# Antibody Fv variants against endoribonuclease MazF3

The target was endoribonuclease MazF3: MRPIHIAQLDKARPVLILTREVVRPHLTNVTVAPITTTVRGLATEVPVDAVNGLNQPSVVSCDNTQTIPVCDLGRQIGYLLASQEPALAEAIGNAFDLDWVVA

The starting Fv, numbered sequentially along each chain, was: VH: QVQLVQSGAEVKKPGASVKVSCKAFGYTFTGYKMHWVRQAPGQGLEWVGWIRIHNGDTNYAQKFQGRVTMTRDTSISTAYMELSRLRSDDTAVYYCARENPEYMYFGIWGQGTMVTVSS VL: DIQMTQSPSSVSASVGDRVTIACRASESVEDFVNWYQQRPGKAPQLLIYAASNLYSGVPSRFSGSGSGTDFTLTINSLQPEDFATYYCQQTLSTRVTFGGGTKLEIK

Predicted complex (target, then binder):
Amino acid sequence: MRPIHIAQLDKARPVLILTREVVRPHLTNVTVAPITTTVRGLATEVPVDAVNGLNQPSVVSCDNTQTIPVCDLGRQIGYLLASQEPALAEAIGNAFDLDWVVA
Amino acid sequence: QVQLVQSGAEVKKPGASVKVSCKAFGYTFTGYKMHWVRQAPGQGLEWVGWIRIHNGDTNYAQKFQGRVTMTRDTSISTAYMELSRLRSDDTAVYYCARENPEYMYFGIWGQGTMVTVSS
Amino acid sequence: DIQMTQSPSSVSASVGDRVTIACRASESVEDFVNWYQQRPGKAPQLLIYAASNLYSGVPSRFSGSGSGTDFTLTINSLQPEDFATYYCQQTLSTRVTFGGGTKLEIK
Repeated sequence: MRPIHIAQLDKARPVLILTREVVRPHLTNVTVAPITTTVRGLATEVPVDAVNGLNQPSVVSCDNTQTIPVCDLGRQIGYLLASQEPALAEAIGNAFDLDWVVA
Repeated sequence: QVQLVQSGAEVKKPGASVKVSCKAFGYTFTGYKMHWVRQAPGQGLEWVGWIRIHNGDTNYAQKFQGRVTMTRDTSISTAYMELSRLRSDDTAVYYCARENPEYMYFGIWGQGTMVTVSS
Repeated sequence: DIQMTQSPSSVSASVGDRVTIACRASESVEDFVNWYQQRPGKAPQLLIYAASNLYSGVPSRFSGSGSGTDFTLTINSLQPEDFATYYCQQTLSTRVTFGGGTKLEIK
């Protein structure tokens, strides 16, 4: 399950870790997607809530991914569930205009 | 065992510069941000800025932009704050403090360095 | 920058009293508020982090509460060593700010 942390972006915000966990201990930077309570209803958003460790209904914003230094990554507050991974894959594909549905 | 040890007191004239050092012990120096906070005699705490040790990135309070430079030397686990064009109102104790990345609090402080600016 | 306003600026109290110190942020800082104690001639020491969590080794007579913009530090049954200056701090922003301080004096 992907961890959700607090991170120091423009301010302290929840983020979803996108960097693969197996390599993360060896890196000085980590790529994250911010989590926001501002829901726009976009195909690039993944709903998250209290089951994931958020205190309000929120979305992972895959349009706003960024790479941050590890020292800006704060405490873990939850996880994205394995059942939510397909929605994440679709949101990322939409955010980067990937041609992942090809026959 | 974790501690921050700062350089000794300084007396400077107006217009000069001062460079205060903060040596870290007992932890992985490059894993943290270091903050600098000052306190004029009888006054409150004033945040000066931070340095991200591993890459040298800095963020300064607006009041100090253009006069403060924060650096570090990772080979000797030491952070530095240099303040230029000193004025009498820069007279203060200057503290270094390590930020806890999980909860963003300052749990470890240096003992402080008194900088006196007088003619 | 986010402003932190402490009140009162000073308070006189006796050993055994209960004291409450307030801190107000100019905009929501959620729970990213810390409280520090500073004894004369010493560096500040952390008491409370994330609005309400007691730092390791801090006596249980200290407590913190609040969220958003309004925060309080409460000291129950003051002891002689508690006469000091107290500061709130927000760390929601990467540009940290402190309150102006509250000096707690012997009556």

All structures and binding effects described here came from computation rather than measurement.

## Light-chain CDR3 and heavy-chain CDR1

In step 1, light-chain Leu92 to Asn made predicted binding weaker. Leu92 had packed against target Lys11 and Ala12 and formed a backbone-to-backbone hydrogen bond with Ala12. The variant could not be placed reliably on the target, so its contacts were unknown, but the polar amide probably replaced the leucine's nonpolar surface poorly.

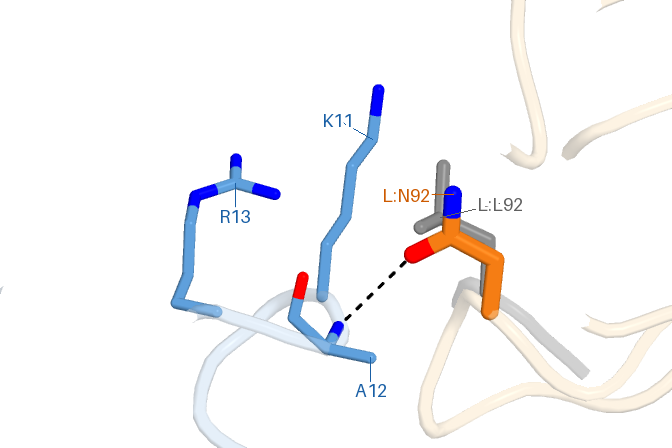
Light-chain Leu92 to Asn, with the old side chain in gray, the new one in orange, and target Lys11, Ala12 and Arg13 in blue. Dashes in these pictures mark polar contacts in a single prediction; some don't hold up in repeat predictions, and the text doesn't count them.

Step 2, heavy-chain Gly31 to Tyr, gave essentially no change in computed affinity. Like the glycine, the tyrosine only grazed target Cys71, while packing was lost between heavy-chain Met104 and target Ala12 and between light-chain Leu92 and target Lys11. The starting design remained the incumbent, the best design so far.

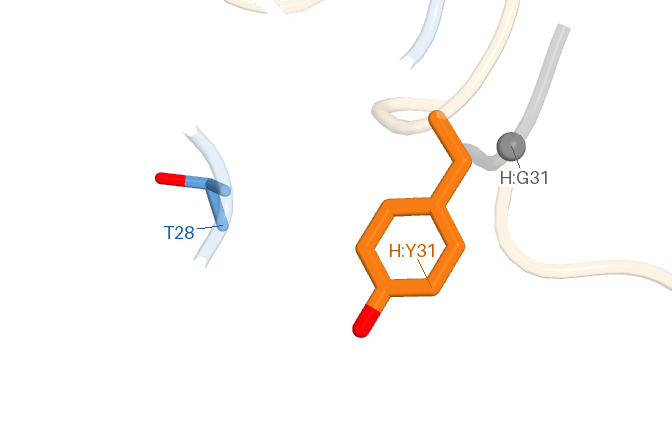
Heavy-chain Gly31 to Tyr, shown with target Thr28.

In step 3, there was reason to expect that light-chain Leu92 to Phe with light-chain Ser93 to Asp made binding much stronger. Phe92 kept the leucine's contacts, and Asp93 formed a salt bridge with target Lys11 where serine had made no lasting contact. Light-chain Glu27 also paired with Lys11, and light-chain Thr94 gained packing and a backbone hydrogen bond with target Asp10. Charge pairing may have steadied the loop, although neither mutation was tested alone. Both were carried forward.

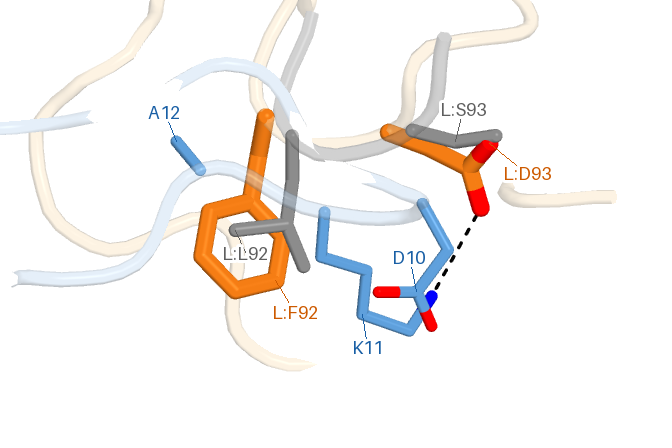
Light-chain Leu92 to Phe and Ser93 to Asp, with target Asp10, Lys11 and Ala12.

## Heavy-chain loops around target Gln8, Cys71 and Asp72

In step 4, heavy-chain Lys33 to Arg with heavy-chain Met104 to Tyr made modelled binding much weaker. Lys33 had hydrogen-bonded to target Gln8 and formed a salt bridge with Asp72, whereas arginine scarcely reached either. Tyr104 kept the methionine's packing on Gln8 and added hydrogen bonds to the target backbone at Gln8, Asp72 and Gly74. The loss of the lysine's contacts may have outweighed these additions.

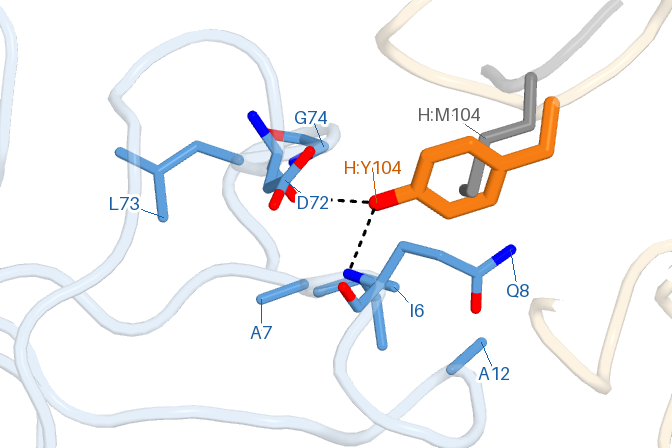
Heavy-chain Met104 to Tyr, with target residues including Gln8, Asp72 and Gly74.

Step 5, heavy-chain Arg52 to Asp with light-chain Phe92 to Asp, gave a large loss in predicted affinity. Arg52 had rested on target Pro69 and Cys71 and paired with Asp72, while Phe92 had covered target Lys11 and Ala12. No dependable model of the new complex emerged. Repulsion from Asp72 and the loss of aromatic packing were both plausible causes.

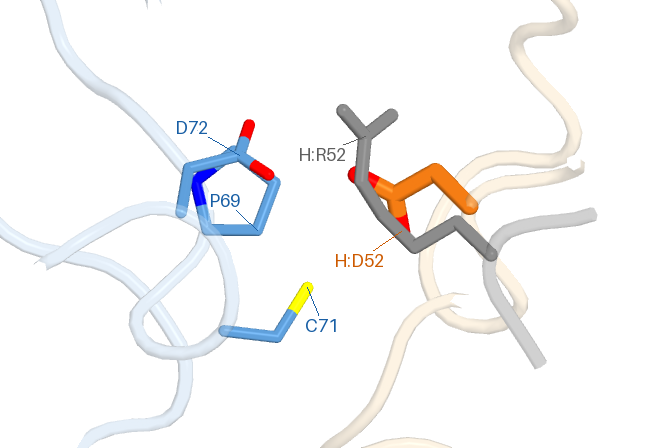
Heavy-chain Arg52 to Asp, with target Pro69, Cys71 and Asp72.

In step 6, heavy-chain Pro101 to Asp with heavy-chain Tyr103 to Arg was expected to weaken binding greatly. The backbone of Pro101 had hydrogen-bonded to target Gln8, but Asp101 held no stable contact. Tyr103 had lain against target Arg75, whereas Arg103 packed against target Cys71 and Leu73 and bonded to the Cys71 backbone. Like charges may have driven the two arginines apart.

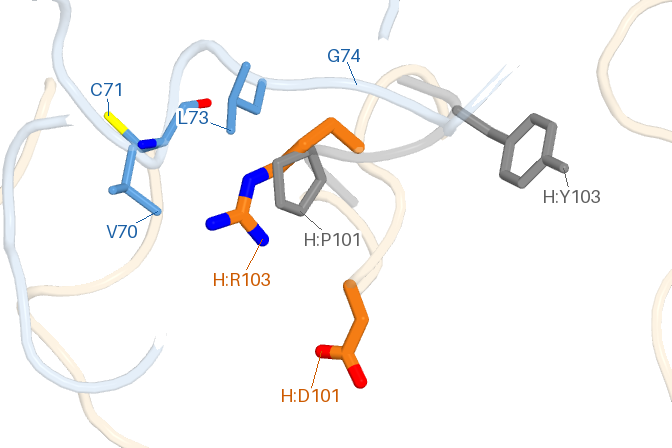
Heavy-chain Pro101 to Asp and Tyr103 to Arg near target Cys71 and Leu73, with the old binder overlaid on the new pose.

## Contacts with target Lys11 and Arg75

In step 7, heavy-chain Tyr103 to His with light-chain Asp93 to Ala made computed binding much weaker. His103 still lay against target Arg75, but Ala93 could not keep the salt bridge to target Lys11, and light-chain Thr94 lost its packing on target Asp10. The missing charge was the more visible change, though the smaller ring may also have contributed.

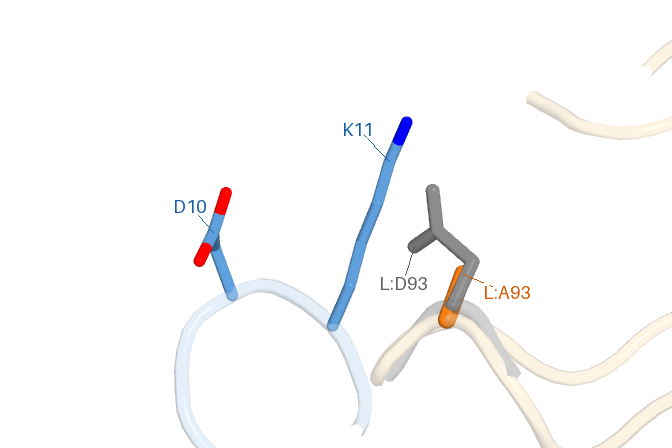
Light-chain Asp93 to Ala, with target Asp10 and Lys11.

Step 8, light-chain Asp31 to Glu with light-chain Asp93 to Gly, produced a large drop in modelled affinity. Glu31 preserved the salt bridge to target Arg75. Target Lys11, however, lost its bridges to both light-chain Asp93 and Glu27, and the backbone bond between light-chain Thr94 and target Asp10 disappeared. A looser loop was one possible explanation, but a cost from the longer glutamate could not be excluded.

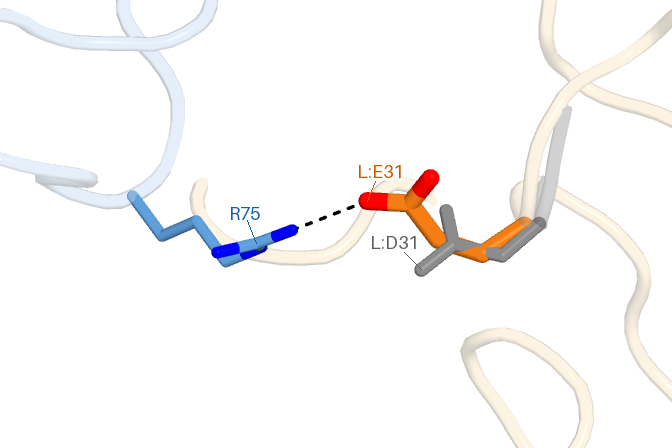
Light-chain Asp31 to Glu, with target Arg75.

In step 9, there was reason to expect much weaker binding from heavy-chain Pro101 to Val with light-chain Asp31 to Gly. Val101 exchanged the backbone hydrogen bond to target Gln8 for packing on Cys71, and Gly31 gave up the salt bridge to target Arg75. The new nonpolar contact apparently did not compensate. The design from step 3 remained the incumbent.

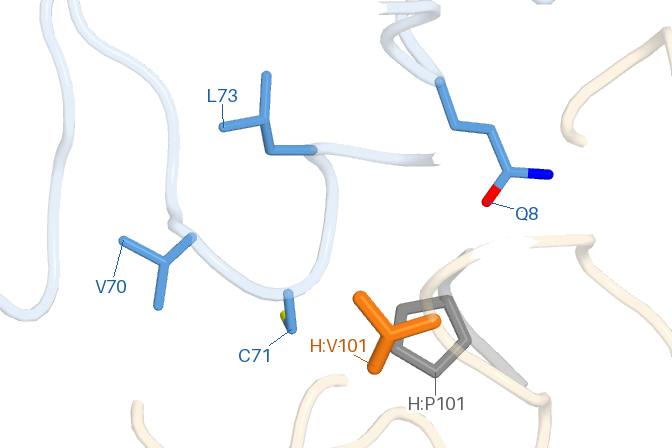
Heavy-chain Pro101 to Val, with target Gln8, Val70, Cys71 and Leu73.

## Heavy-chain CDR2 and the aromatic contacts

In step 10, heavy-chain Arg52 to His made predicted binding stronger. The arginine's salt bridge with target Asp72 gave way to a hydrogen bond and packing, while contact with Cys71 persisted and that with Pro69 was lost. A compact polar ring seemed to suit this site better than a long, flexible cation. This variant became the incumbent.

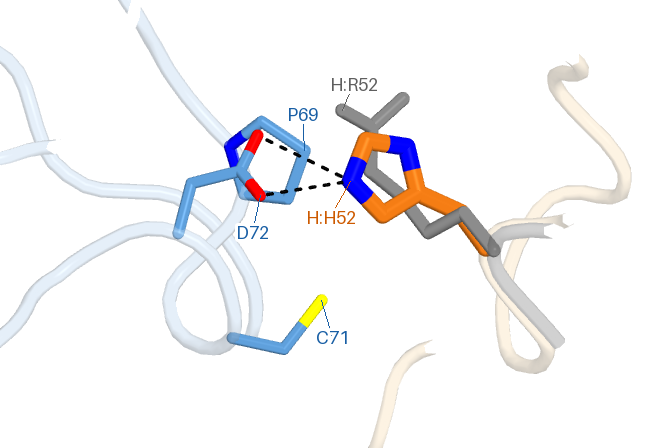
Heavy-chain Arg52 to His, with target Pro69, Cys71 and Asp72.

Step 11, heavy-chain Gly31 to Trp with light-chain Phe92 to Trp, gave a loss in computed affinity. Trp31 only brushed target Cys71, as glycine had, and Trp92 reproduced the phenylalanine's contacts with target Lys11 and Ala12. The larger rings added no interactions, and the contacts did not explain the loss.

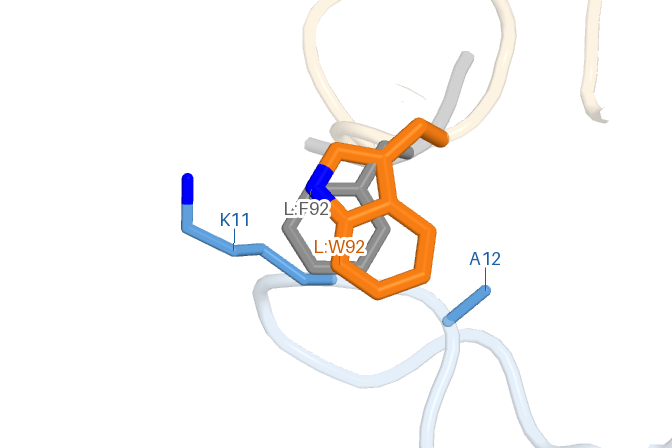
Light-chain Phe92 to Trp, with target Lys11 and Ala12.

In step 12, heavy-chain Tyr103 to Trp with light-chain Asp93 to Gly was expected to leave binding about the same. Trp103 retained the packing against target Arg75. As in step 8, the salt bridges to target Lys11 and the backbone bond to target Asp10 were lost. The broader indole may have offset this, or Asp93 may have mattered less than the earlier pairs suggested. Neither mutation was kept.

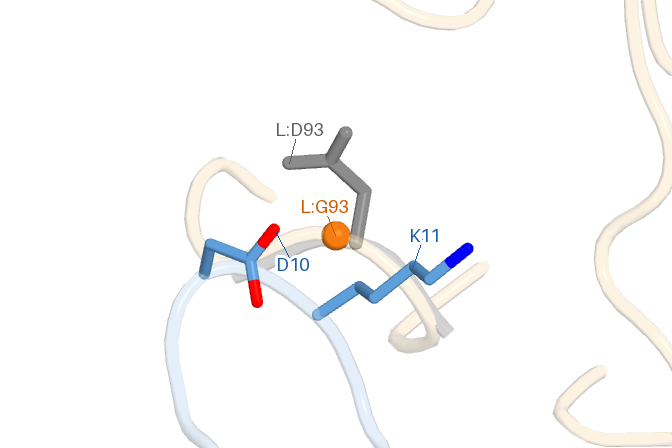
Light-chain Asp93 to Gly, with target Asp10 and Lys11.

In step 13, heavy-chain His54 to Val with light-chain Thr91 to His made modelled binding stronger. His54 had rested on target Pro69; Val54 instead met target Thr28, and heavy-chain His52 took up the Pro69 contact. His91 kept the threonine's backbone hydrogen bond to target Gln8 and added packing and a side-chain hydrogen bond, while the light-chain Thr94 backbone also bonded to Gln8. A glutamine amide both donates and accepts hydrogen bonds, so it can engage several partners. Either site could have supplied the gain, and both mutations entered the incumbent.

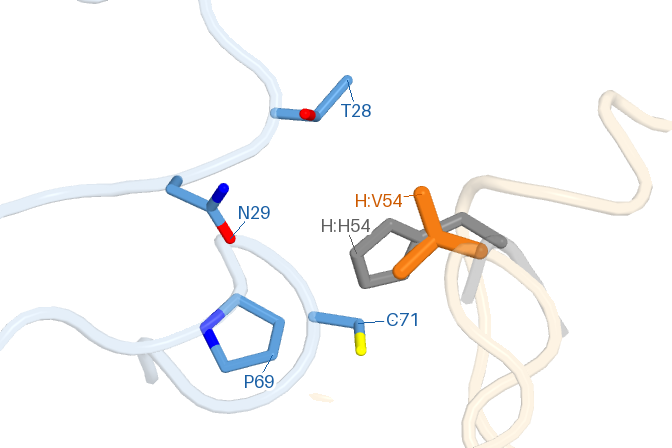
Heavy-chain His54 to Val, with target Thr28, Asn29, Pro69 and Cys71.

## Packing around target Ala12 and Cys71

Step 14, light-chain Phe92 to Lys, gave no appreciable change in predicted affinity. Lysine kept the packing on target Lys11 and the backbone bond with Ala12, but replaced packing on Ala12 with a further hydrogen bond to its backbone. Light-chain Glu27 regained a bridge to Lys11 that had lapsed in step 13. The lysine's long hydrocarbon stem probably stood in for the ring. The incumbent retained Phe92.

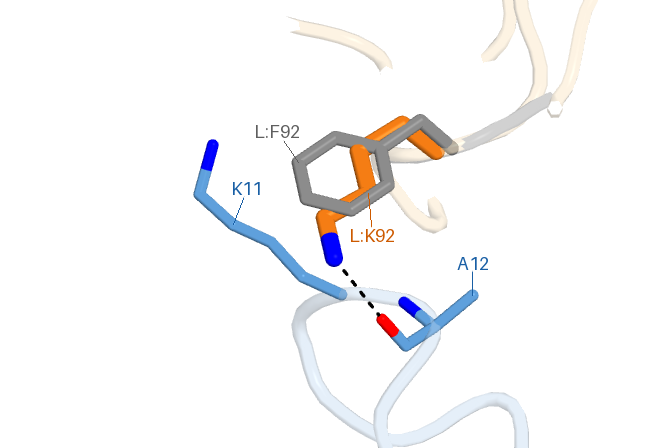
Light-chain Phe92 to Lys, with target Lys11 and Ala12.

In step 15, there was reason to expect that heavy-chain Pro101 to Trp with light-chain Phe32 to Ile made binding weaker. Pro101 by then packed against target Cys71, and tryptophan extended that contact to Gly74. Phe32 had covered target Ile6 and Ala12, whereas isoleucine only skimmed Ala12. Heavy-chain Met104 gained packing on Ala12 and light-chain Glu27 paired with target Lys11, but the missing phenyl ring or the loss of proline's rigidity may have counted for more. The incumbent was unchanged.

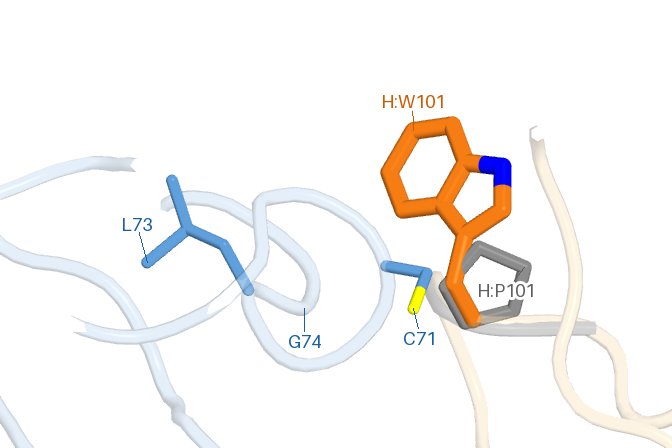
Heavy-chain Pro101 to Trp, with target Cys71, Leu73 and Gly74.

## The whole interface

The best design came from step 13 and was predicted to bind much more strongly than the start, with a confidently modelled interface. It carried heavy-chain His52 and Val54 and light-chain His91, Phe92 and Asp93.

Its sequence was: VH: QVQLVQSGAEVKKPGASVKVSCKAFGYTFTGYKMHWVRQAPGQGLEWVGWIHIVNGDTNYAQKFQGRVTMTRDTSISTAYMELSRLRSDDTAVYYCARENPEYMYFGIWGQGTMVTVSS VL: DIQMTQSPSSVSASVGDRVTIACRASESVEDFVNWYQQRPGKAPQLLIYAASNLYSGVPSRFSGSGSGTDFTLTINSLQPEDFATYYCQQHFDTRVTFGGGTKLEIK

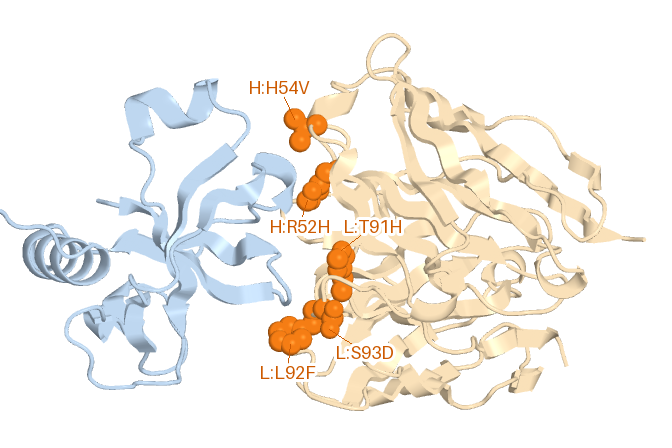
The final complex, with the target in pale blue, the binder in pale orange, and side chains that differ from the start as orange spheres.

On the light chain, the predictions favored a CDR3 that hydrogen-bonded to the target backbone at Asp10 and Ala12. The preferred loop had histidine at 91 for target Gln8, a side chain at 92 able to pack along target Lys11 (Phe or Lys), and aspartate at 93 for that lysine's charge. Outside this loop, light-chain Phe32 covered target Ile6 and Ala12.

On the heavy chain, they favored Lys33 and a compact His52 at target Asp72, a small nonpolar Val54 at Thr28, Pro101 at Cys71, and Met104 against Ala7 and Gln8. Target Arg75 was held by the backbone of heavy-chain Glu102 and a large aromatic ring at 103.

The predictions disfavored short polar side chains at light-chain 92 and showed no benefit from bulk at heavy-chain 31. Variants that replaced heavy-chain Lys33, Pro101 or Met104, or light-chain Asp31 or Phe32, fared worse, as did the one with an acid at heavy-chain 52 and most that removed light-chain Asp93. These last cautions rested on paired mutations, so each position's share remained uncertain.